# Substitutions in a nanobody against a poppy BTB domain-containing protein

The target is a BTB domain-containing protein from the poppy *Papaver nudicaule*.

Target sequence: MEQREGWIGFHSDLEGAFREELYSDIAVKPGCGPPIRAHKFMLATRSEILCKAAPEESISLPEFDHEELETFLEFLYRGDLAREQFEKHFCSLLIAADKYEIPHLQKFSEQQLLRMLNPSNALSILEISDIVLNETLRNAALKLIVLQYKEIVLTASFEEFAKQKPQLVVQITKAALTYASMKRII

Starting nanobody, with residues numbered sequentially along the chain: QVQLVESGGGLVQAGGSLRLSCAASGSVSNIDEIGWYRQAPGKQRELVAVITVGGQTEYADSVEGRSTISSDNAKNTVYLQLSSLKPEDTAVYYCNAARIINIGGFEQEEYWGQGTQVTVSS

Predicted structure:
Amino acid sequence: MEQREGWIGFHSDLEGAFREELYSDIAVKPGCGPPIRAHKFMLATRSEILCKAAPEESISLPEFDHEELETFLEFLYRGDLAREQFEKHFCSLLIAADKYEIPHLQKFSEQQLLRMLNPSNALSILEISDIVLNETLRNAALKLIVLQYKEIVLTASFEEFAKQKPQLVVQITKAALTYASMKRII
Amino acid sequence: QVQLVESGGGLVQAGGSLRLSCAASGSVSNIDEIGWYRQAPGKQRELVAVITVGGQTEYADSVEGRSTISSDNAKNTVYLQLSSLKPEDTAVYYCNAARIINIGGFEQEEYWGQGTQVTVSS
């Protein structure tokens, strides 16, 4: 048996224990939907904050719906997610990684968001970068927005964004003017 | 790391047209934009046109409406079509490629070609 296949099988066995609730000892309650059984040991080893919250028989994570919570817990056991899984839930995952101080999820989320960045999600990625104070994501999102300015800012969806997030429009405007001045496009 | 080779310059009559080519080679995957600049004798180098990796284009006012920048990604080549040429368009035309590192502080890596002469006679 290949050593790499052995490592994959080991991680799959840990996820299997999560799915089968093998020796589970805590209920994790989402904001809506049924609780999910988990293991205090896994929560505590991944997050000191969750460790302090987990002396009880249950812990409430009301910021998640059930599907988001299941995805979050799956990451804590596997250390990885499929791209489509992450794409569906990236906002809640990155906020949770920041809130519960989970470095591996922070790094994983940053890397995945940089890979998936495109004109249709650049404003959302800028927003989440501001919430979690991630300068790498902020710079990448601003760069794409400025380099594809007409496609992104001349839309009805940008008008709605501007009503909701005027401080981010200030960031975009400053970046666009800095770029134009250096390229002498003004 | 990135090399730019311009071609297509030369002598042309006023009112005529010209197509400039910029062939890029080397580590081109990280390039965010390619642009054309020109410098007439005794003048500062000025932007003519730029195209981004996303296909967005911008033009200087002096060539708006009579120029087209386009790319052929299969050949790693950017073209500048100039029409209705005027004696004022006489300049050395330079291709520029840039990788933008920090948009907020505006930090970039730039690469320049050697230039191609365009001369418009009256």

The structures here are computed, not measured, and so is every effect on binding, which was judged from how convincing a structure prediction model found the interface.

## 1. G54Y/G104L

Here's what G54Y/G104L was predicted to do to this binder: it raised affinity. Both substitutions were carried forward into the template. G54, in the binder's CDR2, had only grazed the target's Q148, while G104, in CDR3, had only grazed T178. Y54 packed against L144, L147 and Q148, and L104 settled against L142, K174 and A175. Glycine has no side chain to offer, so the likely reason is that two large side chains filled space left empty. The pair was tried together, so the gain can't be divided between them.

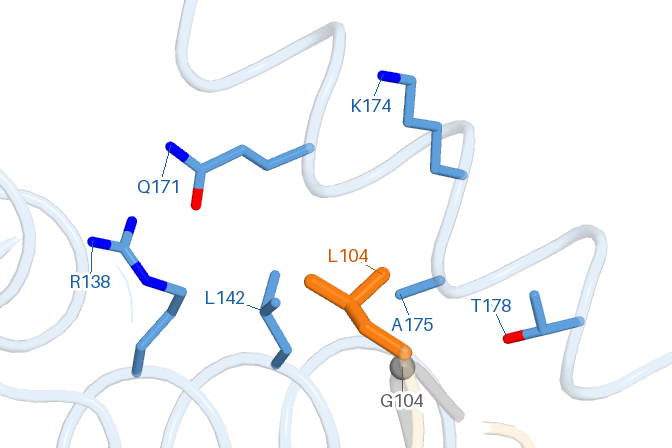
Close-up of G104L, with the old side chain in gray, the new one in orange and target residues, including L142, K174 and A175, in blue. In every panel, a dashed line is a polar contact in that particular model; some don't hold up in repeat predictions, and the text doesn't count them.

## 2. T52Y/Q56L

T52Y/Q56L yielded a binder that, compared to the template, was predicted to grip the target far less firmly. The template was kept. Both positions lie in CDR2. The side chain of T52 had hydrogen-bonded to the backbone of the target's L147; Y52 still packed on L147 but bonded to Y179 instead. Q56 had hydrogen-bonded to the backbone of Y149 and K150, and L56 kept only packing on Q148. The salt bridge from the binder's E58 to K150 vanished too. A plausible reason is that leucine, being nonpolar, could not replace glutamine's hydrogen bonds, but the larger tyrosine may have done as much harm.

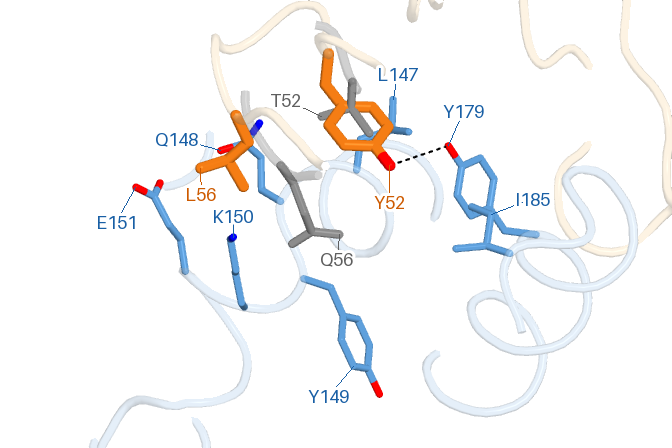
Close-up of Q56L and T52Y beside target residues L147, Q148, Y149, K150 and Y179.

## 3. E33L/F106W

Checked in silico, E33L/F106W looked like a wash, and the template did not change. E33, in CDR1, had hydrogen-bonded to the target's Y179 and packed on it. L33 gave up that bond but packed on both Y179 and K183. In CDR3, F106 had rested on T178, S181, M182 and I185; W106 held all but I185. Swapping one aromatic ring for another probably changed little at position 106, and the new packing at 33 may have offset the lost hydrogen bond.

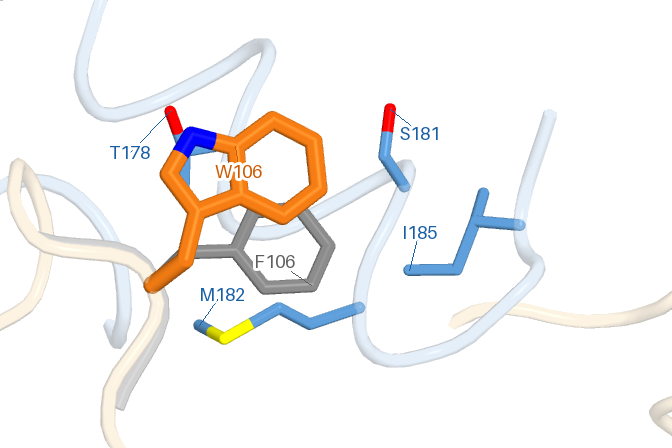
Close-up of F106W beside target residues T178, S181, M182 and I185.

## 4. D32Y/E58Q

The predicted interface of D32Y/E58Q was likely much worse than that of the template, which stayed in place. In the template, D32 of CDR1 formed a salt bridge with the target's K143 and packed on K143 and L147, while E58 of CDR2 formed a salt bridge with K150. The model could not place this variant reliably on the target, so there are no new contacts to read. The likely reason is charge: tyrosine and glutamine are both neutral, and neither can form a salt bridge with a lysine. Which loss mattered more is unknown.

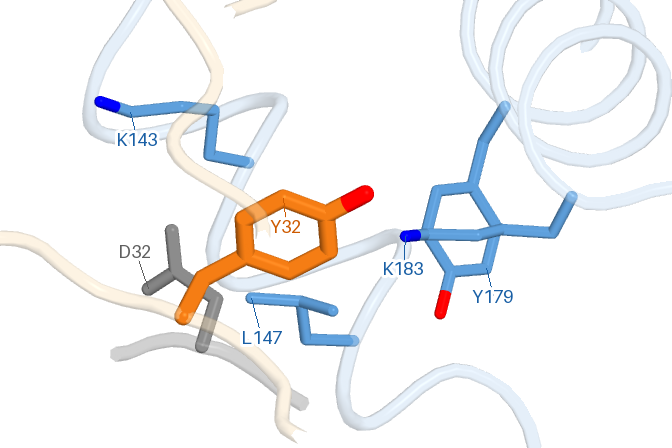
Close-up of D32Y beside target residues K143, L147, Y179 and K183.

## 5. Q56S/F106K

Q56S/F106K was predicted to be binding-neutral, so the template carried on unaltered. At CDR2 position 56, the shorter serine lost glutamine's hydrogen bonds to the backbone of Y149 and K150, along with its packing, and bonded to the target's E151 instead. At CDR3 position 106, lysine kept contact with T178 and M182 and gained a hydrogen bond to S181. The new polar contacts may have made up for the lost ones.

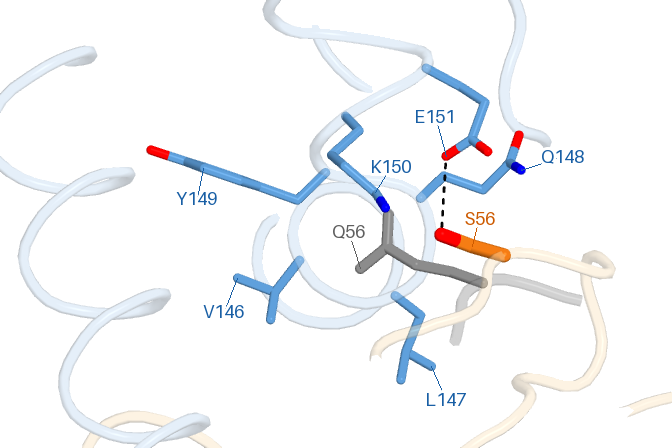
Close-up of Q56S beside target residues Q148, Y149, K150 and E151.

## 6. E33V/Q56V

Here's what E33V/Q56V was predicted to do to this binder: it kept affinity about unchanged. Neither substitution was adopted. V33 dropped E33's contacts with the target's Y179 and packed on K183. V56 kept packing on Q148 but lost the hydrogen bonds to the backbone of Y149 and K150. Elsewhere, the binder's E110 picked up a salt bridge with K183, an attraction of opposite charges that may have helped balance the account.

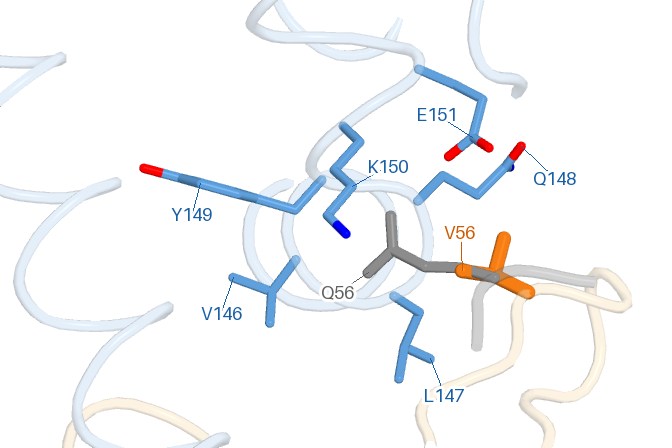
Close-up of Q56V beside target residues V146, Q148, Y149 and K150.

## 7. E33V/F106E

E33V/F106E yielded a binder that, compared to the template, was predicted to grip the target more firmly. Both substitutions joined the template. V33 again traded contacts with Y179 for packing on K183. E106 stayed against T178 and M182 and hydrogen-bonded to S181, though it lost F106's contact with I185. The binder's framework residues Y37 and L47 now packed on R184, and E58 on I185. K106 had made the same hydrogen bond without a predicted gain, so that bond alone is a weak explanation. A negative charge may simply suit a region containing K183 and R184, although no salt bridge from E106 was seen.

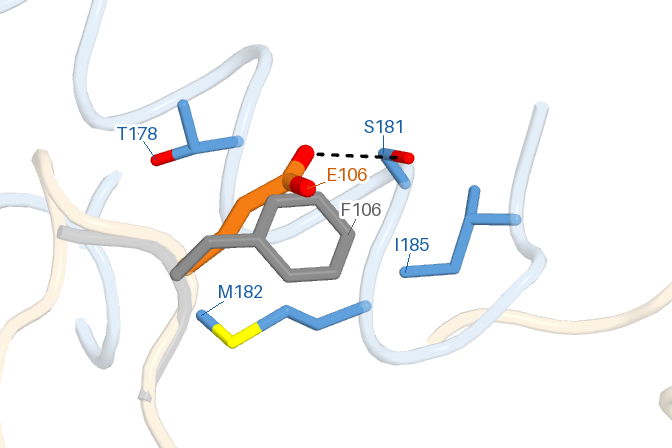
Close-up of F106E beside target residues T178, S181, M182 and I185.

## 8. V33T/Y54R

Checked in silico, V33T/Y54R looked like a wash against the new template, which was retained. T33 kept V33's packing on the target's K183, added packing on Y179 and hydrogen-bonded to K183. R54 covered the same three residues as Y54: L144, L147 and Q148. Arginine's long side chain can evidently reach as far as tyrosine's in the model, which may be why so little changed. Q56 and T57 each lost a hydrogen bond nearby.

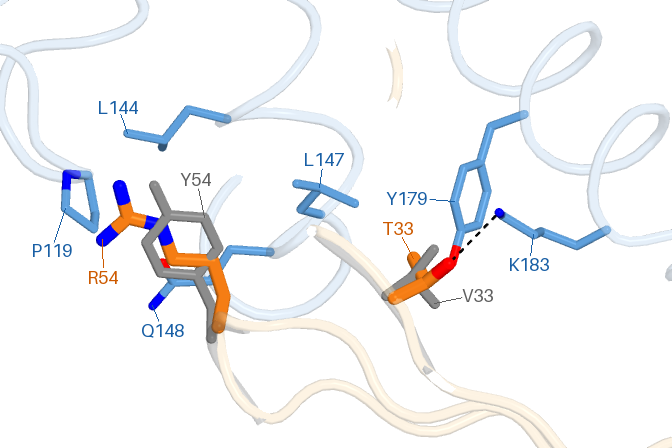
Close-up of Y54R and V33T beside target residues L144, L147, Q148, Y179 and K183.

## 9. V33I/N102M

The predicted interface of V33I/N102M was likely far worse than that of the template, so neither substitution was kept. I33 left K183 for the target's Y179 and M182. In CDR3, N102 had only brushed N139, whereas M102 packed on N139, K143, V146 and A175. Despite those added contacts, the whole binder shifted on the target, and its R99 came close to K143. Two positive charges repel, which may be part of the cost.

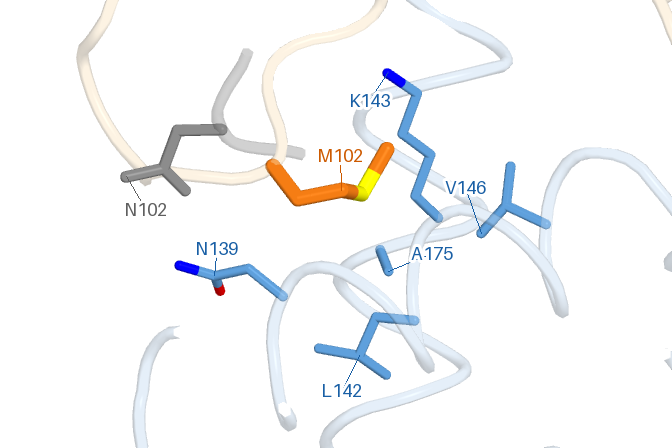
Close-up of N102M beside target residues N139, L142, K143, V146 and A175.

## 10. V53S/A98M

V53S/A98M was predicted to be binding-neutral, and the template remained as before. V53, in CDR2, had lightly touched the target's L147, and S53 did the same. In CDR3, A98 had barely met K183, while the longer M98 packed on M182. Y37 and L47 lost their packing on R184, but E58 gained a salt bridge with K183. These gains and losses may have cancelled out.

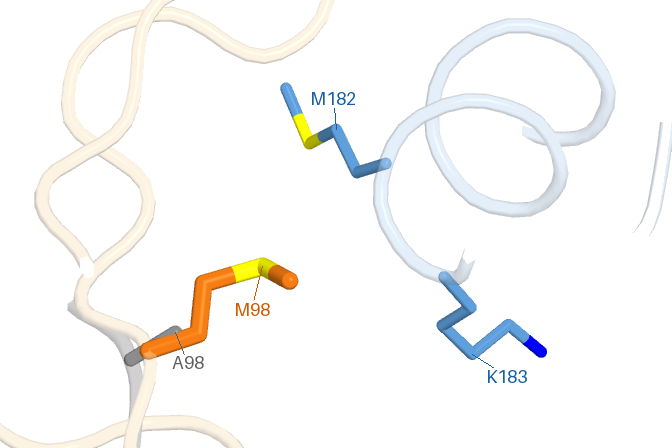
Close-up of A98M beside target residues M182 and K183.

## 11. T52Y/L104E

Here's what T52Y/L104E was predicted to do to this binder: it lowered affinity sharply. The template was left alone. T52 had hydrogen-bonded to the backbone of the target's L147, and L104 had packed on L142, K174 and A175. The predicted complex was too uncertain to show what replaced those contacts. Glutamate's charge is probably a poor match for nonpolar L142 and A175, but T52Y had also been present in an earlier losing pair, so the blame can't be assigned.

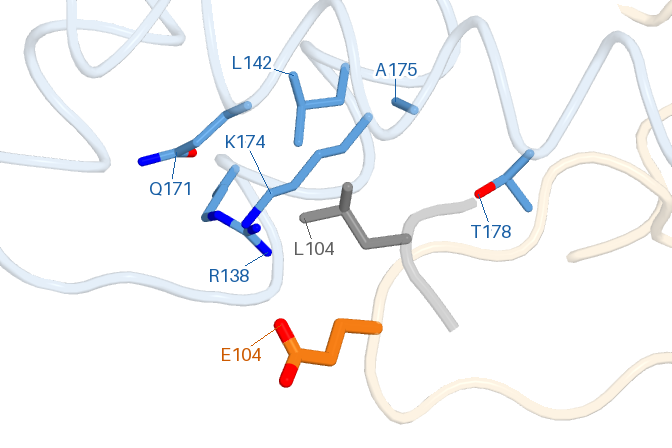
Close-up of L104E beside target residues L142, Q171, K174 and A175.

## 12. I101T/I103F

I101T/I103F yielded a binder that, compared to the template, was predicted to grip the target less firmly. It was not carried forward. Both residues sit in CDR3. The backbone of I101 had hydrogen-bonded to the target's N139, and T101 made no steady contact. The backbone of I103 had bonded to N139 and T178, and its side chain had packed on L142, V146, A175 and Y179. F103 lost those bonds and L142, while reaching K143 and L147. Phenylalanine is bulkier, and probably did not fit as isoleucine had.

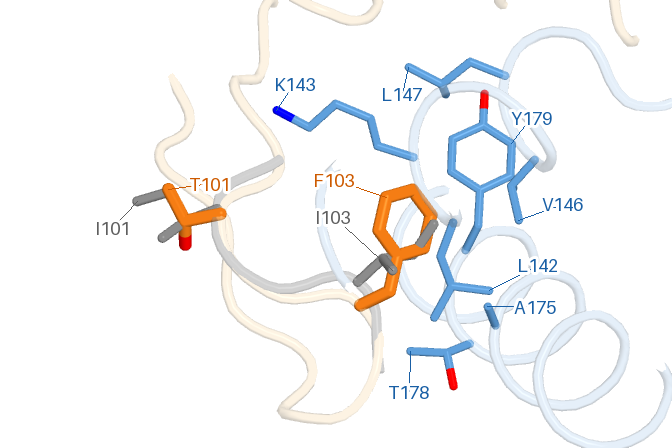
Close-up of I103F and I101T beside target residues L142, K143, V146, A175 and Y179.

## 13. T52N/I100V

Checked in silico, T52N/I100V looked like a wash, and the template held. N52 kept both the packing on the target's L147 and the hydrogen bond to its backbone. In CDR3, V100 matched I100 contact for contact, with a backbone hydrogen bond to K143 and packing on K143 and Y179. Both substitutions preserved the character of the original side chain, polar at 52 and nonpolar at 100, which likely explains the small effect.

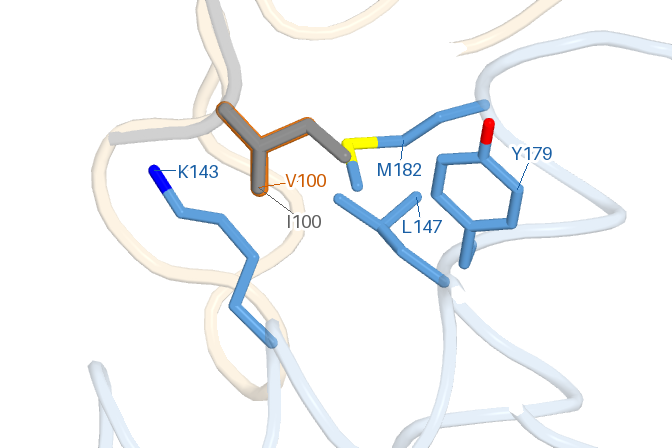
Close-up of I100V beside target residues K143, L147, Y179 and M182.

## 14. N102Y/I103A

The predicted interface of N102Y/I103A was likely far worse than that of the template, which was kept. Y102 made many contacts: it packed on the target's L142, K143, V146, A175 and T178, and hydrogen-bonded to R138, N139 and A175. A103, however, scarcely touched the target, and the binder shifted its position. Alanine is probably too small to replace isoleucine's packing. The new tyrosine contacts evidently did not compensate in the prediction.

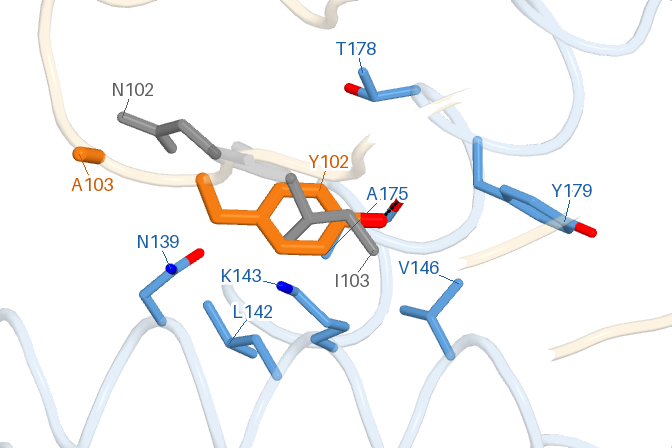
Close-up of N102Y and I103A beside target residues N139, L142, V146, A175 and Y179.

## 15. T52F/I103L

T52F/I103L was predicted to be a large loss for binding, and the template stood. F52 packed on the target's L147 and Y179 but lost the hydrogen bond to L147's backbone, which phenylalanine's nonpolar side chain cannot make. L103 still packed on V146, A175 and Y179, yet lost L142 and the backbone hydrogen bonds to N139 and T178. Either change could have contributed.

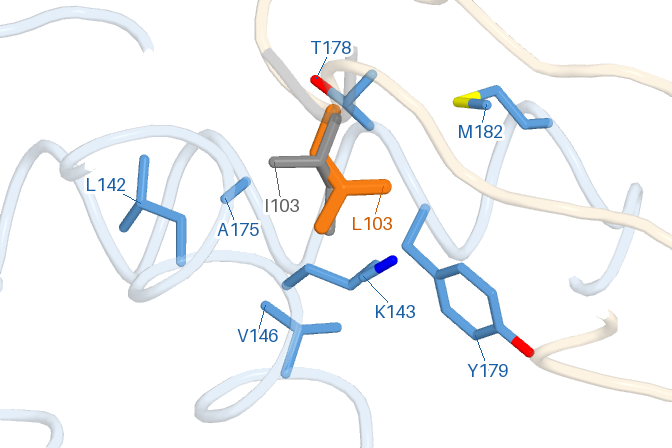
Close-up of I103L beside target residues L142, V146, A175, T178 and Y179.

## The best design

The overall best was the E33V/F106E variant, which also carries G54Y and G104L. It was predicted to bind far better than the starting nanobody.

Final sequence: QVQLVESGGGLVQAGGSLRLSCAASGSVSNIDVIGWYRQAPGKQRELVAVITVYGQTEYADSVEGRSTISSDNAKNTVYLQLSSLKPEDTAVYYCNAARIINILGEEQEEYWGQGTQVTVSS

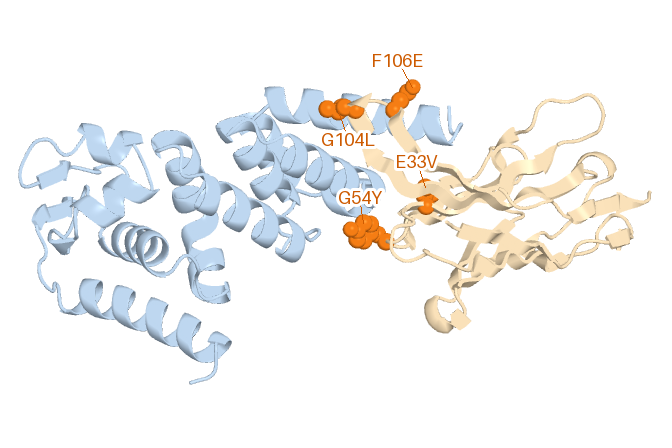
The whole final complex, with the target in pale blue, the binder in pale orange and the side chains that differ from the start as orange spheres.

## What this target wants from a binder

The predictions favor a binder that meets the target's lysines with acids and its nonpolar helix surfaces with well-fitted side chains. In CDR1 and CDR2, keep D32 facing K143 and E58 facing K150; neutralizing both together was predicted to be very costly.

At 52, favor a small polar residue such as threonine or asparagine, which can bond to the backbone of L147. Tyrosine or phenylalanine there appeared only in losing pairs, though never alone. Position 54 favors a long side chain, with tyrosine and arginine about equal. Position 56 seems tolerant: serine and valine appeared in neutral pairs, while leucine's loss came alongside T52Y.

In CDR3, keep isoleucine at 103. Phenylalanine, alanine and leucine all came with predicted losses, each with a partner that may share the blame. Leucine suits 104 beside L142 and A175, and glutamate there is a risk. Be wary of large side chains at 102, since methionine and tyrosine both came with a shifted binder. Position 100 accepts isoleucine or valine.

Glutamate at 106 with valine at 33 is the favored pairing, but glutamate's own share is unproven. Position 33 otherwise looks forgiving, with isoleucine's only trial clouded by N102M. Above all, more contacts did not guarantee a better prediction.